# Tuning a minibinder against a plasmid pRiA4b Orf3-like protein

The target is a plasmid pRiA4b Orf3-like domain-containing protein.

Target sequence: MIDAARLRITLHDLNPAPWREIEVPLSMSLKKLHDAIQAAFLWQDYHLWEFEIGDKRYGMPFDDDPDMKVHKASIAKLTRLKSMKGESFLYTYDFGDNWEHRIDVLDVFEAETGARLPRFIEGEYRTPPEDVGGPHGFEMFLEAISDPSHEEHDQMLNWYGRKFDPQNIDRQTVRLWFGSLAKARPAKK

Starting minibinder: DFERLRELYERFDQAVDADDADAMEDALAEAAKDPEYRQYLREHAGRKGLPYLFGTFARIVLMMDQ

Backbone model:
């Protein structure tokens, strides 16, 4: 049996708020949880990121930054989630756009030894475009792209390069990415 | 010249639009077999101005077992 958690991850500053549900093994590091969130939302990992759990922050600290109390996510395991059912924590991606994800620990359970983890469960609402300018920039993007008479309509369509369908989360792409994550060995330092 | 890699990415892009998981997986697997393609993707996938789906394609290819 493998200790696991079911997590709901929500871009809670948006309305409607994009969300994903995933299941992760508690033996995984916070670095690997970051990888799973990037896959679930199809983020491009172009920017810095950080978890905040309780009063502690976890990310990829610089070696020579002694005033920053940021713990290494690569060695911090999810085992602490075992006592956190019903609690939440934060994951911020891109400190300029400030994509804040609320992570709710919905359940902690034992999975069968043959279970492939991490795994994608479900989700709703398409992730904002990378580098769109945060929640405010996304609001402006949606206004421009939804109205053909908007002065920036053509510019935003050309910039994004595809249609933006708020209901399509590219489910098969996410599932394929999670399949690779479930087979991946821990990253070498 | 990486014309074949571009063809594989275009197949992946078309498969995403068609919701064709088998075709998506085939394109990813073929790209993952070539070490030169993997190195090219490692070097170039993080550049601004590229289609966002290209970044997704590259990250999945680089994670796959060879």
């Amino acid at each position: 049996m493998i200790d696991a958690a079911r997590l709901r991850i929500t871009l809670h500053d948006l309305n409607p708020a994009p969300w994903r549900e995933i299941e992760v093994p508690l033996s995984m590091s916070l670095k690997k949880l970051h990888d799973a969130i990037q896959a679930a939302f199809l983020w491009q990992d172009y920017h810095l990121w950080e978890f905040e759990i309780g009063d502690k922050r976890y990310g990829m600290p610089f070696d020579d930054d002694p005033d920053m109390k940021v713990h290494k996510a690569s060695i911090a395991k999810l085992t602490r989630l075992k006592s956190m059912k019903g609690e939440s924590f934060l994951y911020t991606y891109d400190f300029g756009d400030n994509w804040e994800h609320r992570i709710d620990v919905l359940d902690v359970f034992e999975a069968e030894t043959g279970a492939r983890l991490p795994r994608f469960i479900e989700g709703e609402y398409r992730t904002p475009p990378e580098d769109v300018g945060g929640p405010h920039g996304f609001e402006m993007f949606l206004e421009a792209i939804s109205d053909p008479s908007h002065e920036e309509h053509d510019q935003m369509l050309n910039w994004y390069g595809r249609k933006f369908d708020p209901q399509n989360i590219d489910r098969q792409t996410v599932r394929l990415w999670f399949g690779s994550l479930a087979k991946a060995r821990p990253a070498k330092k | 010249d990486f014309e074949r890699l571009r063809e594989l990415y275009e197949r992946f892009d078309q498969a995403v639009d068609a919701d064709d998981a088998d075709a998506m997986e085939d394109a990813l697997a073929e790209a993952a077999k070539d070490p030169e393609y993997r190195q090219y993707l490692r070097e170039h996938a993080g550049r601004k101005g590229l289609p966002y789906l290209f970044g997704t394609f590259a990250r999945i290819v680089l994670m796959m077992d060879q």

All structures and binding outcomes here are computed predictions, not measurements.

## Trial 1: A21E

Binder A21, in helix 2, rests against target Q172. What happens when it becomes glutamate?

Result: The mutant ranks worse, so the starting sequence remains the working design. E21 packs on target L176 instead of Q172, and its charge may be a poor match for that nonpolar side chain.

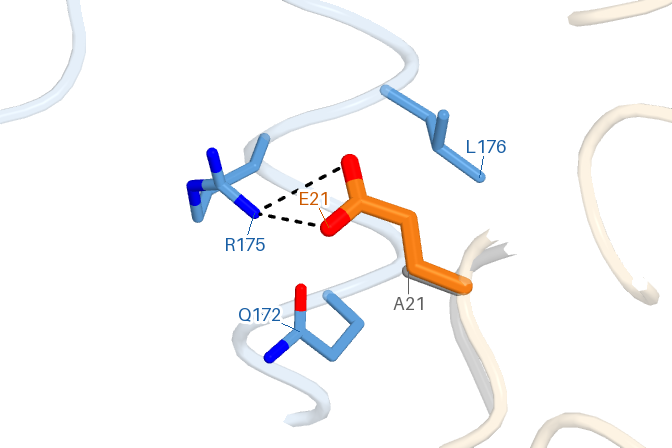
A21E near target Q172, R175 and L176, with the old side chain gray, the new one orange and target residues blue. Only one of the repeated predictions is pictured each time, with dashes for its possible hydrogen bonds; only those that persist from model to model count as bonds in the text.

## Trial 2: V16L+M24F+E25L

Binder V16 grazes target R162, D170 and T173. In helix 2, M24 packs on target Q172, T173 and L176, and E25 on L176. How does a more hydrophobic trio fare?

Result: The predicted effect is strongly negative, and the binder cannot be placed reliably. The larger L16 and rigid F24 may crowd the interface, though no single mutation can be blamed.

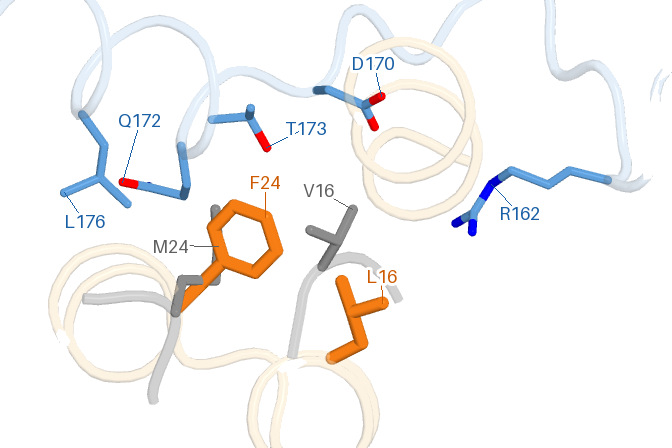
M24F and V16L, laid onto the earlier design's pose, near target R162, D170, Q172, T173 and L176.

## Trial 3: F12H+Y52R

Binder F12 brushes target T173, while Y52, in helix 4, hydrogen-bonds to target R126 and D170 and packs on R162. What do histidine and arginine do here?

Result: The pair ranks far worse, with no dependable binding mode. R52 may be repelled by the target's arginines, or losing F12 may loosen the binder's fold.

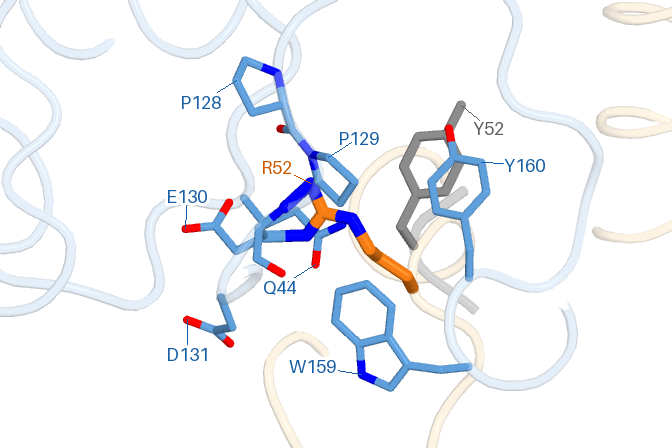
Y52R near target Q44, P129, E130, D131 and W159.

## Trial 4: M63L

In helix 4, binder M63 lies against target W177 and L181. Does it matter if leucine takes its place?

Result: M63L is predicted to stabilize the complex greatly and joins the working design. L63 packs on target S180 and L181. Leucine is similarly nonpolar but less flexible, so it may fit this helical surface more snugly. The gain comes despite lost contacts elsewhere, including the hydrogen bond from binder Y52 to target D170.

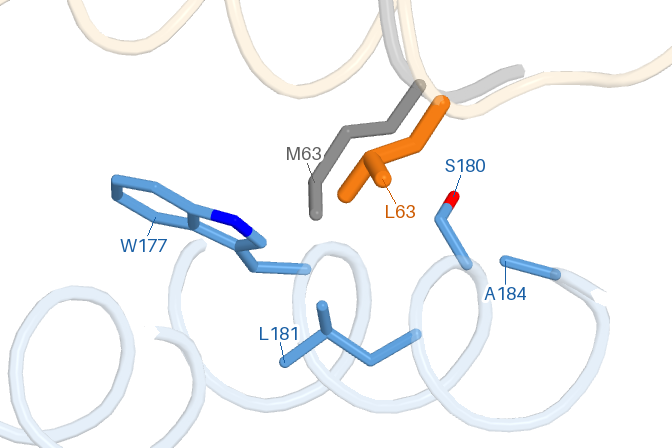
M63L beside target W177, S180, L181 and A184.

## Trial 5: D19L+R59L

Binder loop residue D19 only skims target Q172. R59, in helix 4, hydrogen-bonds to target Q44 and packs on Q44 and W177. What if both become leucine?

Result: This variant is far inferior by the score, and its placement is uncertain. Leucine's side chain cannot make the hydrogen bonds of R59, a plausible cost, although D19L may contribute.

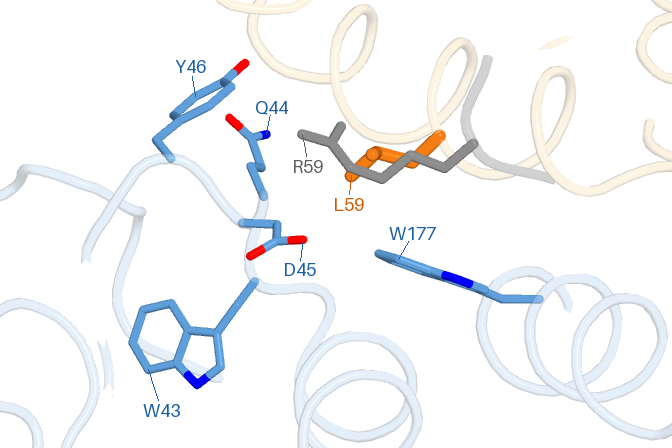
R59L near target W43, Q44, D45 and W177.

## Trial 6: M24I+Y52Q

Binder M24 contacts target Q172, T173 and L176. Y52 now packs on target Q44 and R162 and hydrogen-bonds to R126. How do isoleucine and glutamine compare?

Result: The pair is predicted to bind more tightly and is carried forward. I24 touches only target Q172. Q52 packs on target Q44, P129 and E130, hydrogen-bonding to the E130 backbone and, through its own backbone, to Q44. Binder D19 also gains a hydrogen bond to the target Q172 backbone, and L28 reaches target L176. A slim, neutral amide may suit these target loops, but the two mutations share the credit.

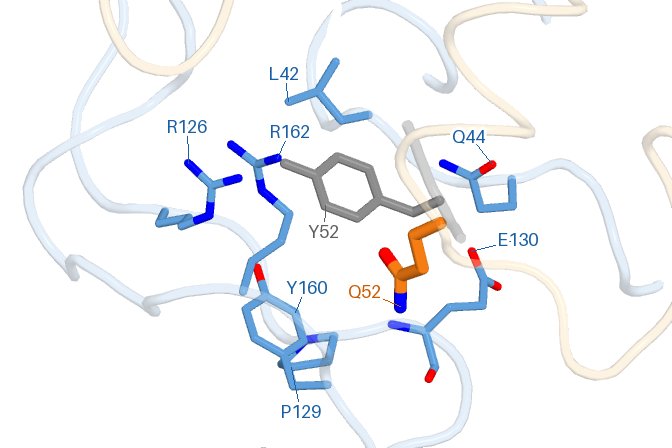
Y52Q among target Q44, R126, P129, E130 and R162.

## Trial 7: Y37V

Binder Y37, in helix 3, makes no lasting contact with the target. What follows from shrinking it to valine?

Result: The ranking is essentially unchanged, and Y37 stays. V37 is also out of contact, which probably explains the indifference, although binder L28 slips off target L176.

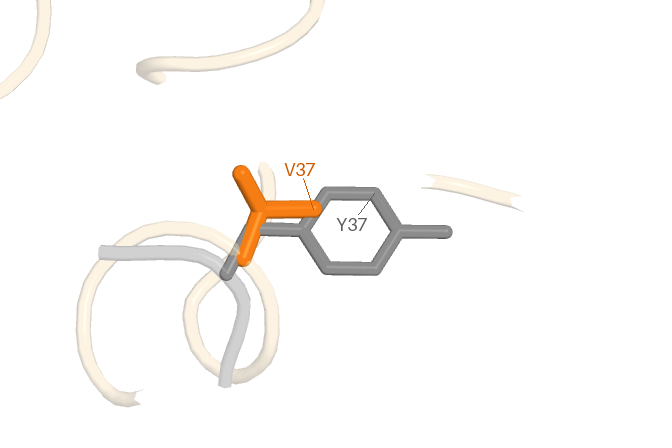
Y37V, with no target residue close enough to be drawn.

## Trial 8: G55L

Binder G55, in helix 4, lightly touches target Q44. What does adding a leucine side chain do?

Result: G55L is predicted to destabilize the complex. L55 packs on target Q44 and Y46, yet these contacts bring no benefit. Glycine may let the helix approach this loop more closely.

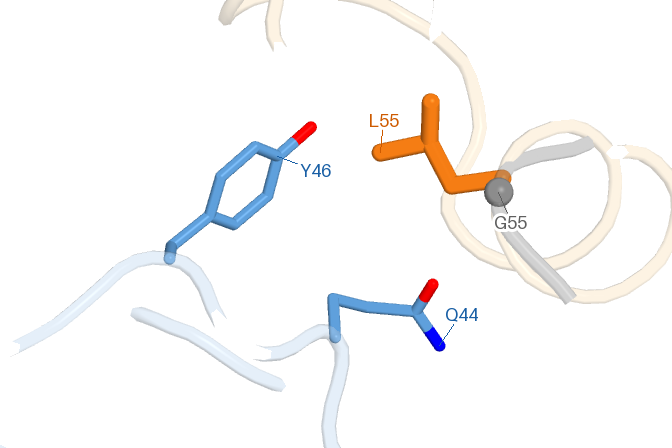
G55L beside target Q44 and Y46.

## Trial 9: D19G+L53T+R59Y

Binder D19 hydrogen-bonds to the target Q172 backbone, and L53 packs on target R162. R59 bonds to the target W43 backbone, forms a salt bridge with D45 and packs on W177. How does changing all three play out?

Result: The variant ranks far worse. G19 nearly loses target Q172, while T53 bonds to the target Y160 backbone. Y59 hydrogen-bonds to target D45 but cannot form a salt bridge. Binder T56 also loses its packing on target W177, so helix 4 may have shifted unfavorably.

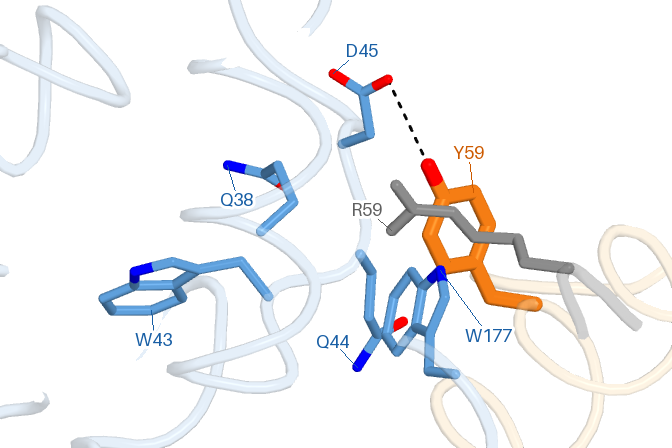
R59Y near target W43, Q44, D45 and W177.

## Trial 10: G55L+I60L

In helix 4, binder G55 grazes target Q44, and I60 packs on target W177. What is the effect of leucine at both?

Result: Binding is predicted to be much weaker. L55 meets target Y46 and L60 retains W177, but binder T56 loses its backbone hydrogen bond to target Q44. G55L is unfavorable alone, so this says little about I60L by itself.

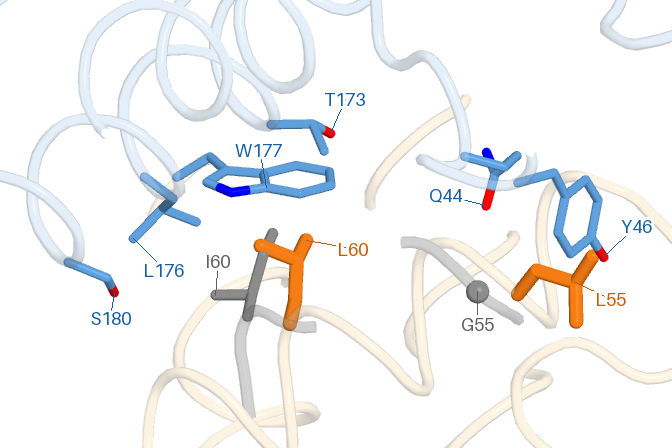
I60L and G55L near target Q44, Y46, L176 and W177.

## Trial 11: A45D+T56I

Binder loop residue A45 skims target Y46. T56, in helix 4, hydrogen-bonds to target Q44 and packs on W177. What comes of aspartate and isoleucine?

Result: The predicted effect is large and negative. D45 has no stable target contact. I56 packs on target L42 and Q44, without threonine's hydrogen bonds or its hold on W177. Losing the hydroxyl may matter, but either mutation could be responsible.

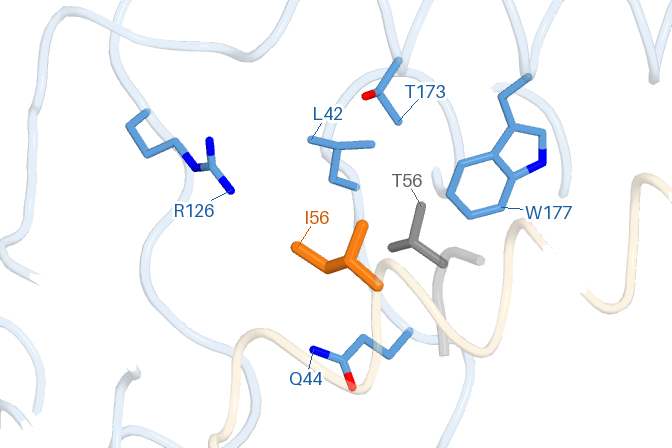
T56I among target L42, Q44, T173 and W177.

## Trial 12: A45D

Binder A45 makes only glancing contact with target Y46. How does aspartate behave on its own?

Result: A45D is far inferior by the score, so it could account for the previous outcome. Its backbone hydrogen-bonds to target Y46, and binder R47 gains a salt bridge with target D131. However, binder D19 and L28 lose target Q172 and L176, suggesting that the altered loop tilts the binder away from that helix.

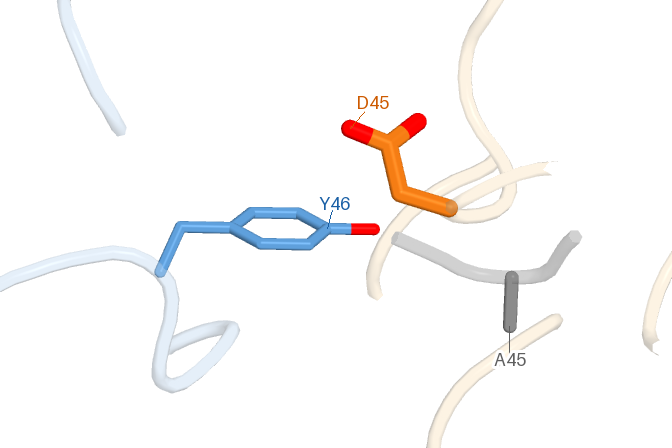
A45D beside target Y46.

## Trial 13: L28V+R59K+I60L

Binder L28 packs on target L176, and I60 on W177. R59 engages target W43, D45 and W177. What do three conservative mutations add up to?

Result: The combination ranks better and becomes the working design. V28 retains target L176, while L60 spans L176 and W177. K59 hydrogen-bonds to the target Q44 backbone and packs on Q44 and W177, without the D45 salt bridge. Binder L63 moves from target L181 to W177. Closer nonpolar packing may explain the gain, though no mutation is isolated.

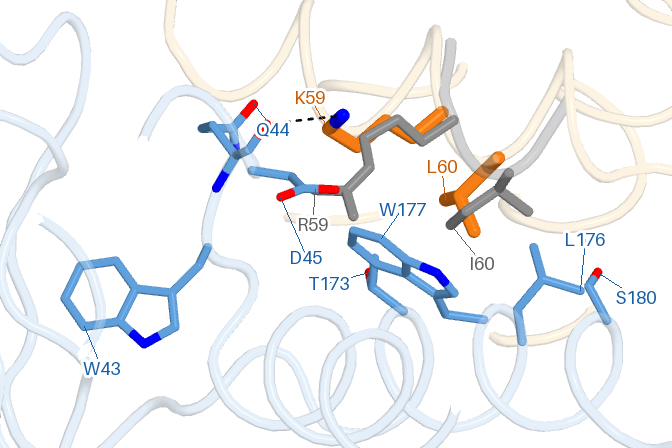
R59K and I60L near target Q44, D45, L176 and W177.

## Trial 14: D1S+P51T+T56I

Binder loop residues D1 and P51 have no persistent target contacts, whereas T56 hydrogen-bonds to target Q44 and packs on W177. How does this set fare?

Result: It is predicted to destabilize the complex severely. S1 and T51 remain out of contact, and I56 keeps target W177 but loses the Q44 bond. That loss may hurt, as may removing a proline that stiffens the approach to helix 4.

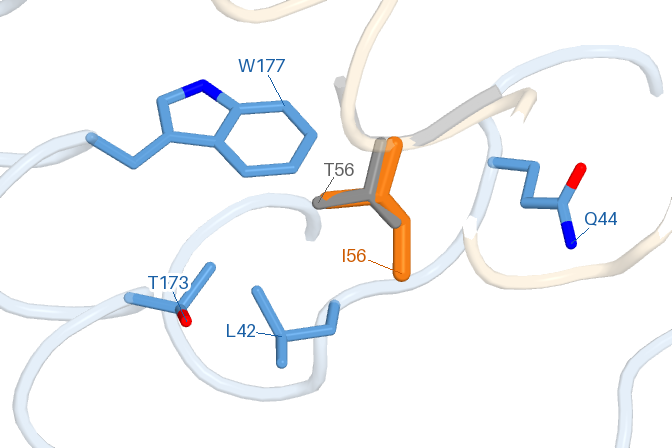
T56I near target L42, Q44 and W177.

## Trial 15: G55L+T56I

Binder G55 brushes target Q44 and Y46, and neighboring T56 holds Q44 and W177. What if both turn bulky and nonpolar?

Result: The pair is predicted to bind more weakly. L55 packs on target Q44 and Y46, while I56 trades the contacts of T56 for target L42. The added packing apparently fails to repay the lost hydrogen bond and possible crowding.

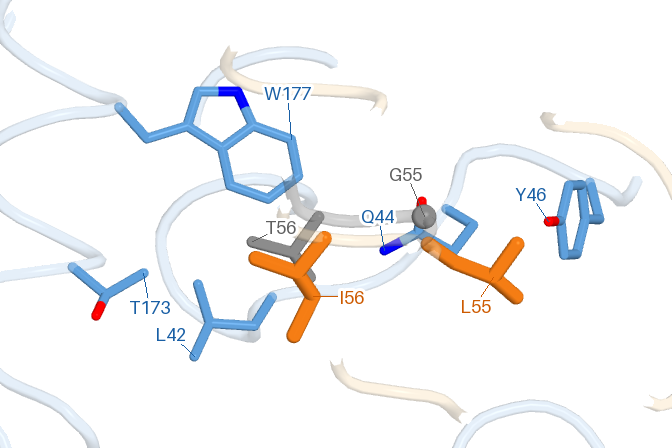
T56I and G55L near target L42, Q44, Y46 and W177.

## Trial 16: P51T+G55L

Binder P51 sits just before helix 4 without steadily touching the target, and G55 grazes target Q44 and Y46. What happens with threonine and leucine?

Result: This variant ranks far worse, and no trustworthy arrangement emerges. A looser binder loop may compound the extra bulk at position 55.

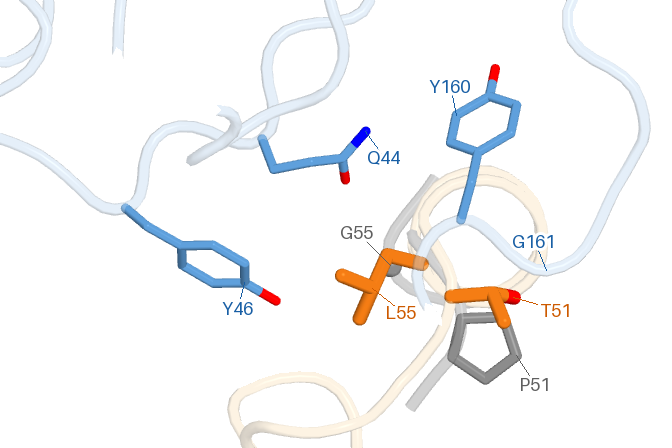
G55L and P51T near target Q44, Y46, Y160 and G161.

## Trial 17: G46K+L60H

Binder loop residue G46 skims target Y46, and L60 packs on target L176 and W177. How do lysine and histidine perform?

Result: The predicted effect is sharply negative, with the binder's position unresolved. Polar histidine probably suits this hydrophobic patch poorly, and the loop may need glycine's flexibility.

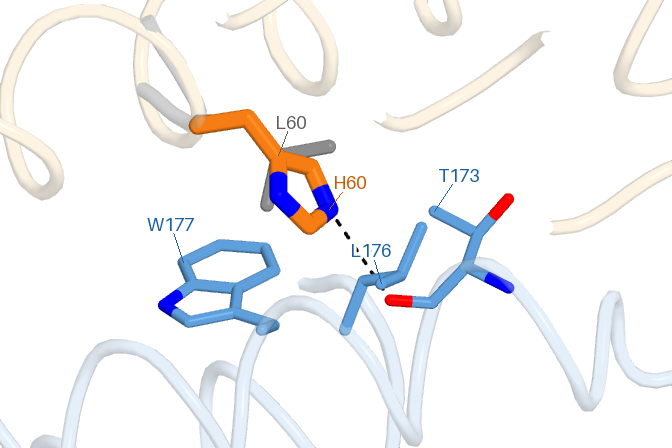
L60H near target T173, L176 and W177.

## Trial 18: A45D+G55L

Binder A45 lightly contacts target Y46, as does G55, which also grazes Q44. What do these mutations do together?

Result: The pair is far inferior by the score. D45 holds no target residue, L55 packs on target Q44, and binder L60 loses target L176. Each mutation is unfavorable alone, and neither appears to compensate for the other.

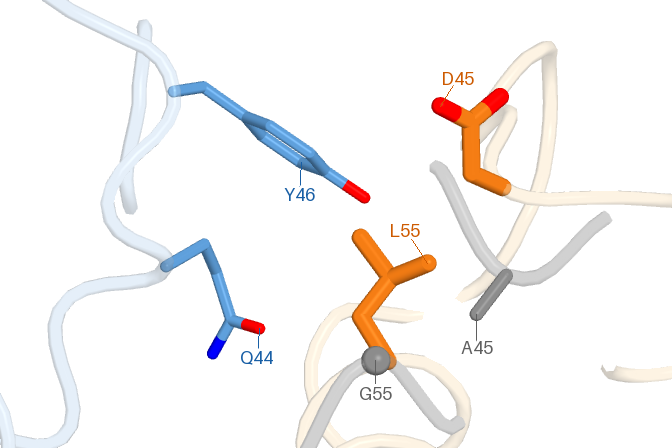
G55L and A45D beside target Q44 and Y46.

## The final design

The overall best, from trial 13, carries M24I+L28V+Y52Q+R59K+I60L+M63L. It ranks far better than the start, and its interface is predicted with confidence.

Final sequence: DFERLRELYERFDQAVDADDADAIEDAVAEAAKDPEYRQYLREHAGRKGLPQLFGTFAKLVLLMDQ

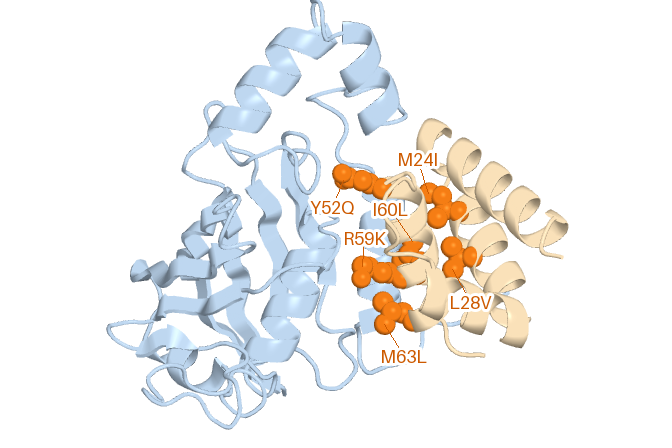
The final complex, with the target pale blue, the binder pale orange and side chains that differ from the start as orange spheres.

## What this target wants

The predictions favor aliphatic side chains against the target helix bearing Q172, L176 and W177. Binder A21 and I24 meet Q172, while V28, L60 and L63 cover L176 and W177. Leucine at 63 is the only gain traced to a single mutation.

Toward the target's loops, the favored design offers polar partners: binder Q52 for the E130 backbone, and T56 and K59 for Q44, both also packing on W177. Binder D13 and D17 form salt bridges with target R162, and D19 bonds to the Q172 backbone, though these roles are not tested singly.

The predictions argue against glutamate at binder position 21, aspartate at 45 and leucine at 55. Less certainly, since they appear only in combinations, they disfavor F24, T51, R52, I56, L59, Y59 and H60 in the binder. Overall, they favor refining the fit of existing contacts over adding bulk.